# Designing a minibinder for an acyl-CoA dehydrogenase

The target is an acyl-CoA dehydrogenase, or possibly one domain of it, from the Terrabacteria group. Its site is a helical surface mixing acidic, hydrophobic and basic side chains.

Target sequence: MQFTVGYPLERKNVDFSRDVKNAIALSLSPQVNKIDREGYYPREFLHQLGEIGGFEQSVTAAFGGNGKGFKSALQVIEAVSQTCLCTGFMTWCHIACVWYIQKSKNNYLRQKILPQIATGQVLAGTGLSNPMKHFADIEKIALTAKPCEGGYIIDGLLPWVSNLGQGHYFAIVAKIVDTNDYLMAIVSDDFPGLNLKSTAHFIALEGSQTFSCQFREVFVPDQYILASPCADYIQEIKAGFVLAQVGMGLGVTQASVNAMKKSNVRYGHVNGFLDDTVEFIEEDLELLRLKSYALANKLNYQKTPDDIDFFKKVVKCRIQASELALRSSQSAILYAGARGYLQGSDLDRRLRESYFVAIVTPALKHLKKILHDFTP

Starting minibinder, 65 residues: MSLVYRVLMKLAEEIDDEDPDPEKYRDEIEKLADKFIEEHGDSDPMDGEQALEIGEKILEEIYNK

Modelled complex:
């Protein structure tokens, strides 16, 4: 076939992975120190990531997605976290929101809101730390919901919610008063009576846009309800929610492995005397990657909530991700020696970041309790 | 020893939960690692589904399931 204008319109088909790598290199990597030290919010990068398809990888074709599946969504979180965990965490917050909206039976949210979030036109956080701890018997739910005409009135103080800002959506869970039922909903920071409050400064992830959320008689219309009651819905979404967090640990660990290999060019003859070597860490990293990718390939938005053996495997991977992130960042700084001990070094940042892999909800201690509760 | 080999050893240990001695499967693991490296190179990341299929085949051949 011949064209009078010359070059065929077909292009090479290897461009999503390259596009993500290019966006990270050009738009995220130069910002990492500002994000870490100054609390800079990488809004432009997050919008770019959405524009190239980074937030729609888990979205099925039925909802306008052209993604490659949940494994690809996990890999996006991994790639971003390899450069900046703060941004990788916010990427996870956003992808988690995409994940649970598409699994909702609420057609308004799936048809009107999901496309905006999945393309990155609107950014989203996730207010599920308190609810996840509540359903694991660790703390009480913070928000209450009173039924009213056309929706619910929400009250309470929701602790620390990340990736928030003007026009951002985020999820909440509230106890329906005078019942043993709960609802899950999407809200925006501009709902009347909802006030975001400045948070404390953190040892890392200062750019995460983390706020306390005060709800004073906030009306949430029925069209914004993901599920009510939401107990079965939470069982459906929790495996994907937790498994995607493994990407953060994979990314931080890969960065540490790369730093250890770089150190070995000059100091390999002494680094091998350390107990936790790059060889041991890389073995465990690749094993964790293999297991988490296999689990990710089994997820879809229609999976039933009652696969206890599947969730158990997800919890084990999430524990391994937490422990490996801590092991690897510690070993990388020991490999680097005094240069890794300089304030502002990449390894200084990675050490501080790695603890967040172990404390983001469900934290390592929560995961170990959950796993113990499965054991007879 | 190659990374692929070591990862397959750890996978075999996890699959054989009741008898965690992967050295019992050394010959099969070496064959599978050599085949993988020939096809993909030692530095290529493993495909998770492919590696699980390999692990299941190890289990079947070794335990006569």
């Amino acid at each position: 076939m011949q064209f009078t204008v010359g070059y065929p319109l077909e292009r090479k088909n290897v461009d999503f992975s390259r596009d993500v790598k290019n966006a990270i290199a050009l738009s995220l990597s130069p910002q990492v120190n500002k994000i870490d030290r100054e609390g800079y919010y990488p809004r432009e990068f997050l919008h770019q990531l959405g524009e190239i398809g980074g937030f729609e990888q888990s979205v099925t074709a039925a909802f306008g997605g052209n993604g490659k599946g949940f494994k690809s969504a996990l890999q996006v979180i991994e790639a971003v976290s390899q450069t900046c965990l703060c941004t990788g965490f916010m990427t996870w917050c956003h992808i988690a929101c995409v994940w649970y909206i598409q699994k909702s039976k609420n057609n308004y949210l799936r048809q009107k809101i999901l496309p905006q979030i999945a393309t990155g036109q609107v950014l989203a956080g996730t207010g599920l730390s308190n609810p996840m701890k509540h359903f694991a018997d660790i703390e009480k739910i913070a928000l209450t919901a009173k039924p009213c005409e056309g929706g619910y009135i929400i009250d309470g103080l929701l602790p620390w919610v990340s990736n928030l800002g003007q026009g951002h959506y985020f999820a909440i869970v509230a106890k329906i008063v005078d019942t043993n039922d709960y609802l899950m909903a999407i809200v925006s920071d501009d709902f009347p009576g909802l006030n975001l409050k400045s948070t404390a400064h953190f040892i890392a992830l200062e750019g995460s846009q983390t706020f306390s959320c005060q709800f004073r008689e906030v009306f949430v219309p029925d069209q914004y309800i993901l599920a009510s009651p939401c107990a079965d819905y939470i069982q459906e979404i929790k495996a994907g929610f937790v498994l995607a967090q493994v990407g953060m640990g994979l990314g931080v660990t890969q960065a540490s492995v790369n730093a250890m290999k770089k150190s070995n060019v000059r100091y390999g003859h002494v680094n091998g005397f350390l107990d936790d070597t790059v060889e041991f860490i890389e073995e465990d990293l690749e094993l964790l990657r293999l297991k988490s990718y296999a689990l990710a390939n089994k997820l879809n938005y229609q999976k039933t909530p009652d696969d206890i053996d599947f969730f158990k495997k997800v919890v084990k991977c999430r524990i391994q991700a937490s422990e490996l992130a801590l092991r690897s960042s510690q070993s990388a700084i020991l490999y680097a020696g005094a240069r890794g001990y300089l304030q502002g070094s990449d390894l200084d940042r990675r050490l501080r970041e790695s603890y967040f892999v172990a404390i983001v909800t469900p934290a390592l201690k929560h995961l170990k309790k959950i796993l113990h509760d499965f054991t007879p | 020893m190659s990374l692929v080999y070591r990862v397959l050893m750890k996978l075999a240990e996890e699959i054989d939960d009741e008898d965690p001695d992967p050295e019992k499967y050394r010959d099969e693991i070496e064959k599978l690692a050599d085949k993988f490296i020939e096809e993909h190179g030692d530095s290529d990341p493993m495909d998770g589904e492919q590696a699980l299929e390999i692990g299941e085949k190890i289990l079947e051949e070794i335990y006569n399931k």

Initially, the binder's first helix makes most of the contacts. Its Leu3, Val7 and Leu11 lie along target Glu282, Glu283, Glu286 and Leu287, while its Arg6, Lys10 and Glu14 form salt bridges. From helix 3, binder Leu52 rests on target Leu290.

All structures and binding outcomes here are computer predictions, not measurements. Each round edits the parent sequence, meaning the best design so far, and is compared with it.

## Round 1

What does L3A + A51P do to binding?

Prediction: Computed binding goes down. Binder Leu3 sits against target Glu282 and Glu283 in the parent sequence, while binder Ala51 has no stable contact. The variant cannot be placed reliably. Alanine may cover too little surface, or proline may distort helix 3. Neither edit is kept.

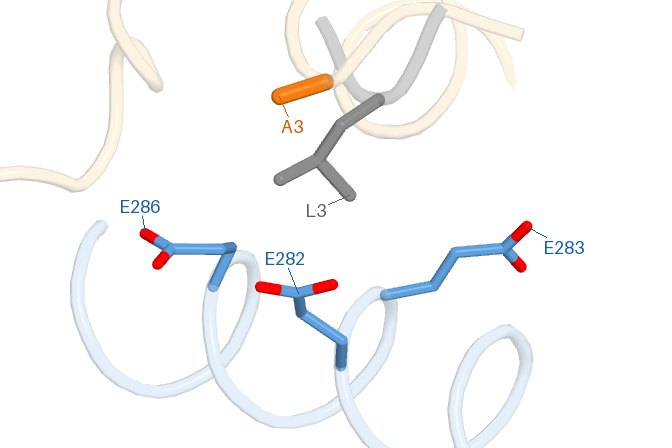
L3A on the parent's pose, with the old side chain gray, the new one orange, and target Glu282, Glu283 and Glu286 blue. Each close-up shows one of several predicted models, with close polar atoms joined by dashes; the text follows the consensus of the predictions, so the two can differ.

## Round 2

How does L3R + A51N fare?

Prediction: The variant is expected to be a weaker binder and is dropped. Arginine might seem suited to the target glutamates beside binder Leu3, yet no dependable binding arrangement emerges. Leucine's fit may matter, but both replacements come with an edit at binder position 51, so the cause remains open.

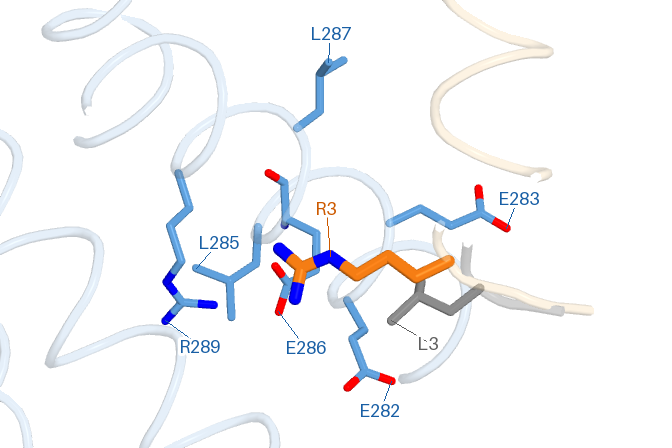
L3R on the parent's pose, near target Glu282, Glu283, Glu286 and Arg289.

## Round 3

What follows from R6K + P45D + Q50E?

Prediction: The combination is predicted to diminish binding, so the parent sequence stays. Binder Arg6 lies against target Glu283 and forms a salt bridge with it, whereas binder Pro45 and Gln50 have no regular partner. The variant's placement is uncertain. Lysine may lack arginine's reach, or the added acids may be unwelcome near the site's acidic end.

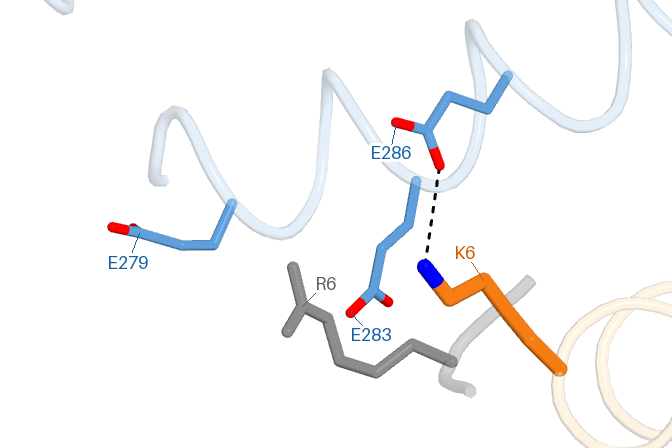
R6K with target Glu279, Glu283 and Glu286.

## Round 4

What is the effect of M1K + G48K?

Prediction: Computed binding goes up sharply, and this becomes the parent sequence. Where binder Gly48 has no lasting contact, Lys48 forms a salt bridge with target Glu286. Binder Glu56 also settles against target Tyr293, while binder position 1 stays unengaged. A positive charge facing the acidic patch is the likeliest explanation, although the edits are not tested separately.

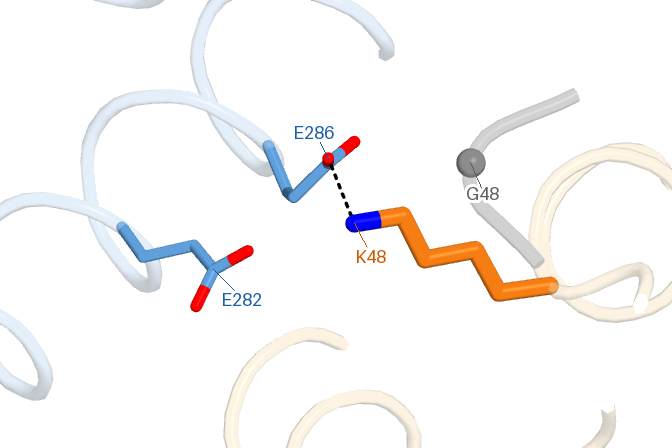
G48K with target Glu282 and Glu286, the old binder overlaid on the new pose.

## Round 5

How does I15V + D19E + L52Y compare with the parent sequence?

Prediction: It is predicted to bind worse and is set aside. Binder Leu52 rests on target Leu290; tyrosine instead meets target Arg289 and Tyr293 and hydrogen-bonds to Glu286. Binder Lys48 gains contact with target Glu286 but nears the like-charged Arg289. Binder Val7 loses target Glu283, and binder Glu60 loses its packing with target Ala294 and Asn297, so the bulky ring may shift the binder. Binder position 19 gives up a faint contact with target Lys313, and binder position 15 remains uninvolved.

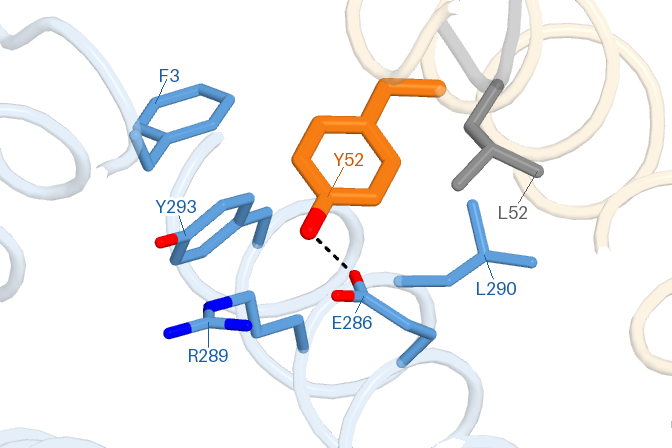
L52Y among target Glu286, Arg289, Leu290 and Tyr293.

## Round 6

What happens with R6Y + A51V?

Prediction: The pair is predicted to diminish binding greatly and is discarded. Tyrosine cannot reproduce the salt bridge from binder Arg6 to target Glu283, and the variant has no trustworthy placement. As in round 3, losing arginine may be costly, though valine at the noncontacting binder position 51 could also unsettle helix 3.

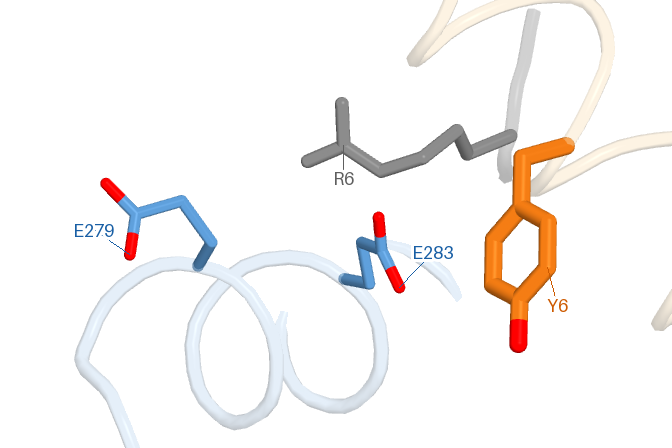
R6Y beside target Glu279 and Glu283.

## Round 7

Which way does E60K + N64T move binding?

Prediction: Computed binding goes down steeply, and the parent sequence stands. Binder Glu60 lies against target Ala294 and hydrogen-bonds to Asn297, while binder Asn64 hydrogen-bonds to target Lys298. Their replacements only graze Asn297 and Lys298, and binder Glu56 loses target Ala294. The missing hydrogen bonds, along with a charge reversal near target lysines, plausibly explain the drop.

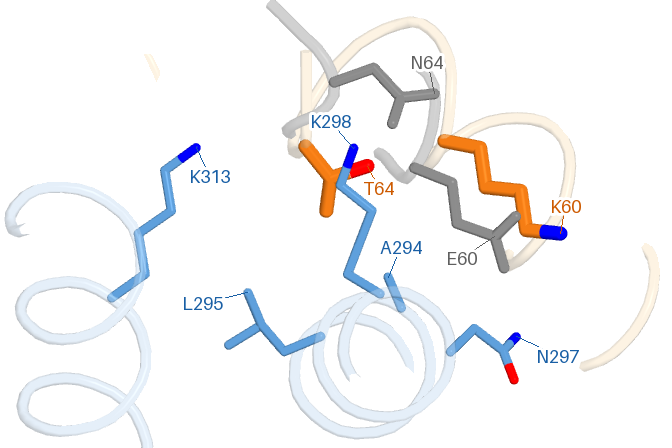
E60K + N64T with target Ala294, Asn297, Lys298 and Lys313.

## Round 8

What comes of D19E + K48G + L52Y?

Prediction: This design is expected to be a much weaker binder and is not kept. Glycine removes the side chain that pairs with target Glu286, and the new contacts cannot be assigned with confidence. Round 5 shares D19E + L52Y but suffers less, which suggests that binder Lys48 is valuable, although that round also includes I15V.

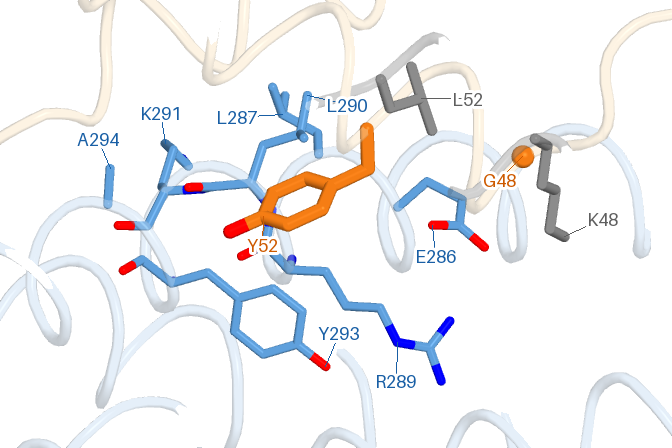
K48G + L52Y on the parent's pose, near target Glu286, Arg289, Leu290 and Tyr293.

## Round 9

How does binding respond to D19E + H40N + N64S?

Prediction: The variant is predicted to bind better, and all three edits carry forward. Binder Asp19 only brushes target Lys313, whereas the longer Glu19 forms a salt bridge. Binder Ser64 keeps the hydrogen bond to target Lys298 with less packing, and binder position 40 remains unengaged. The bridge may help, but D19E makes no such contact in round 5, so any benefit seems to depend on context.

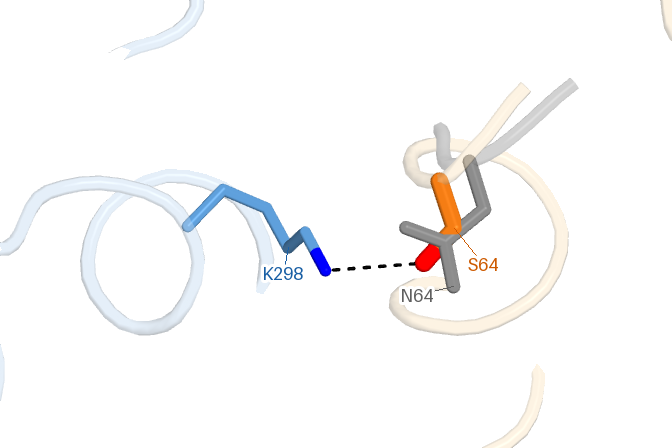
N64S beside target Lys298.

## Round 10

What does L59M + E60D change?

Prediction: Computed binding goes down substantially, so both edits are dropped. Binder Met59 meets target Leu290, Lys291 and Ala294, just as leucine does. Binder Asp60 trades glutamate's contacts with target Ala294 and Asn297 for a salt bridge and backbone hydrogen bond to Lys298. Binder Glu56 leaves target Ala294 and leans on Lys71. Together with round 7, this suggests that glutamate's reach to Asn297 matters more than an extra charge pair, though methionine may contribute.

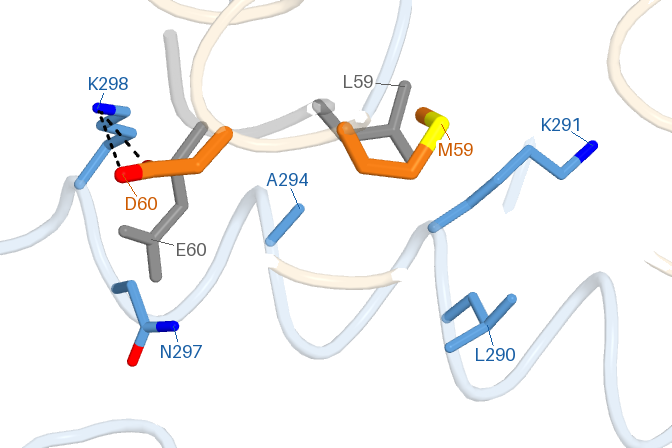
L59M + E60D with target Leu290, Lys291, Ala294, Asn297 and Lys298.

## Round 11

How does R6H + E56I perform?

Prediction: It is predicted to bind worse, leaving the parent sequence in place. Binder His6 still touches target Glu283, but without a salt bridge. Binder Ile56 keeps target Tyr293 and Ala294 and adds Leu290, yet forfeits glutamate's bridge to target Lys71 and hydrogen bond to Asn297. Binder Lys10 also loses target Leu287, and binder Lys48 loses a bridge to target Glu282. Extra hydrophobic contact apparently cannot offset these losses.

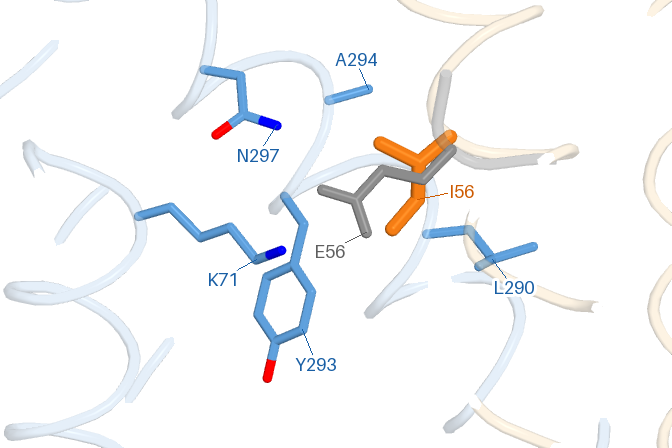
E56I among target Lys71, Leu290, Tyr293, Ala294 and Asn297.

## Round 12

What results from E14N + E56P?

Prediction: These edits are predicted to diminish binding severely, and neither is retained. They remove the charges that pair binder Glu14 with target Lys291 and binder Glu56 with target Lys71. Proline may also kink helix 3. With no reliable model of the complex, these explanations are tentative.

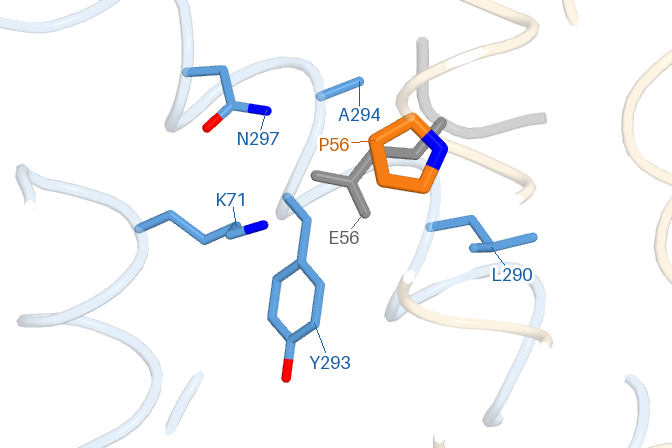
E56P near target Lys71, Tyr293, Ala294 and Asn297.

## Round 13

What does D17K + I54L do?

Prediction: The pair is predicted to boost binding and joins the parent sequence. Neither position holds a target contact before or after, so direct contacts do not explain the result. Neighbouring binder Glu18 does gain a salt bridge with target Lys316, perhaps through altered local charge or helix packing.

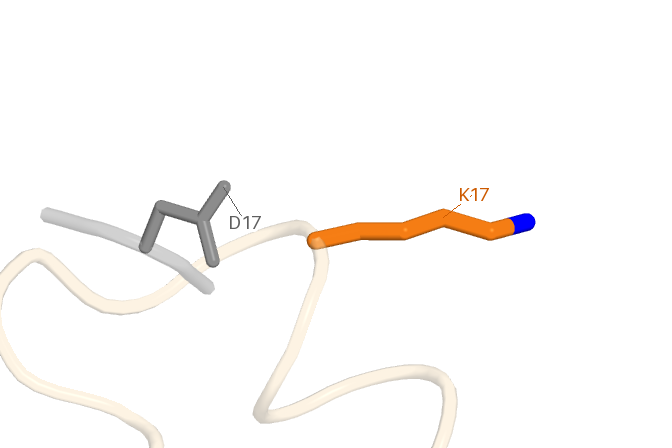
D17K, with the old binder overlaid on the new pose and no target residue near enough to draw.

## Round 14

Where does E14S + E19R take the design?

Prediction: The result is expected to be a far weaker binder and is discarded. Binder Ser14 keeps only a hydrogen bond to target Lys291, in place of packing and a salt bridge, and binder Arg19 loses target Lys313. The bridge from binder Glu18 to target Lys316 also disappears, as do the contacts of binder Val7 and Leu52 with target Leu287 and Glu286, respectively. These target lysines appear to need acidic partners.

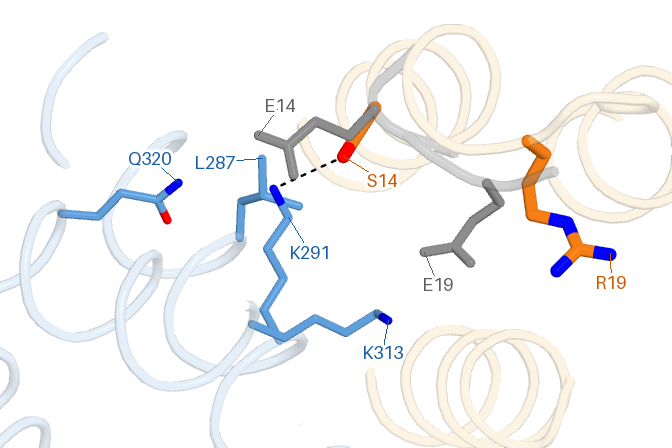
E14S + E19R with target Leu287, Lys291, Lys313 and Gln320.

## What this target wants from a binder

The best design comes from round 13 and carries M1K + D17K + D19E + H40N + G48K + I54L + N64S. It is predicted to bind far better than the starting design.

Final sequence: KSLVYRVLMKLAEEIDKEEPDPEKYRDEIEKLADKFIEENGDSDPMDKEQALELGEKILEEIYSK

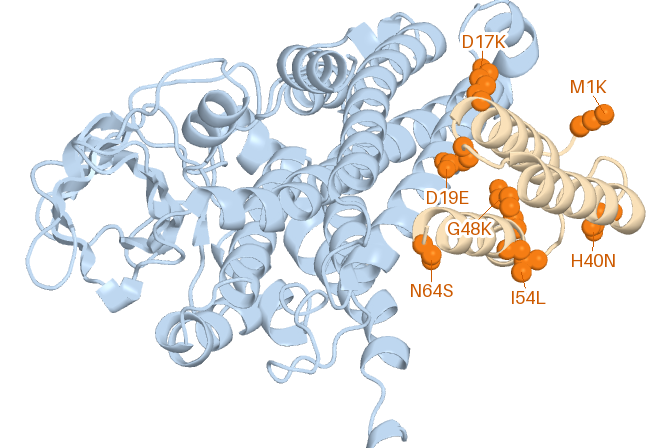
The final complex, with the target pale blue, the binder pale orange, and side chains that differ from the start as orange spheres.

The predictions favor a hydrophobic centre flanked by complementary charges. Binder Leu3, Val7, Leu11, Leu52, Leu59 and Tyr63 supply packing along the target helix that bears Leu287, Leu290 and Ala294.

At the acidic end, they favor basic residues: binder Arg6 and Lys10 pair with target Glu283, and Lys10 also with Asp284. Binder Lys48 appears useful too, although in the final model it has no salt bridge and sits near the like-charged target Lys261.

The target's lysines call for glutamates, with binder Glu14, Glu18, Glu19 and Glu56 facing target Lys291, Lys316, Lys313 and Lys71, respectively. Binder Glu56 and Glu60 hydrogen-bond to target Asn297, and serine or asparagine at binder position 64 does so to target Lys298.

The predictions disfavor replacing binder Leu3 or Arg6, removing, shortening or reversing the interface glutamates, putting tyrosine at binder position 52, and placing proline within helix 3. Because every round combines edits, each preference remains an inference.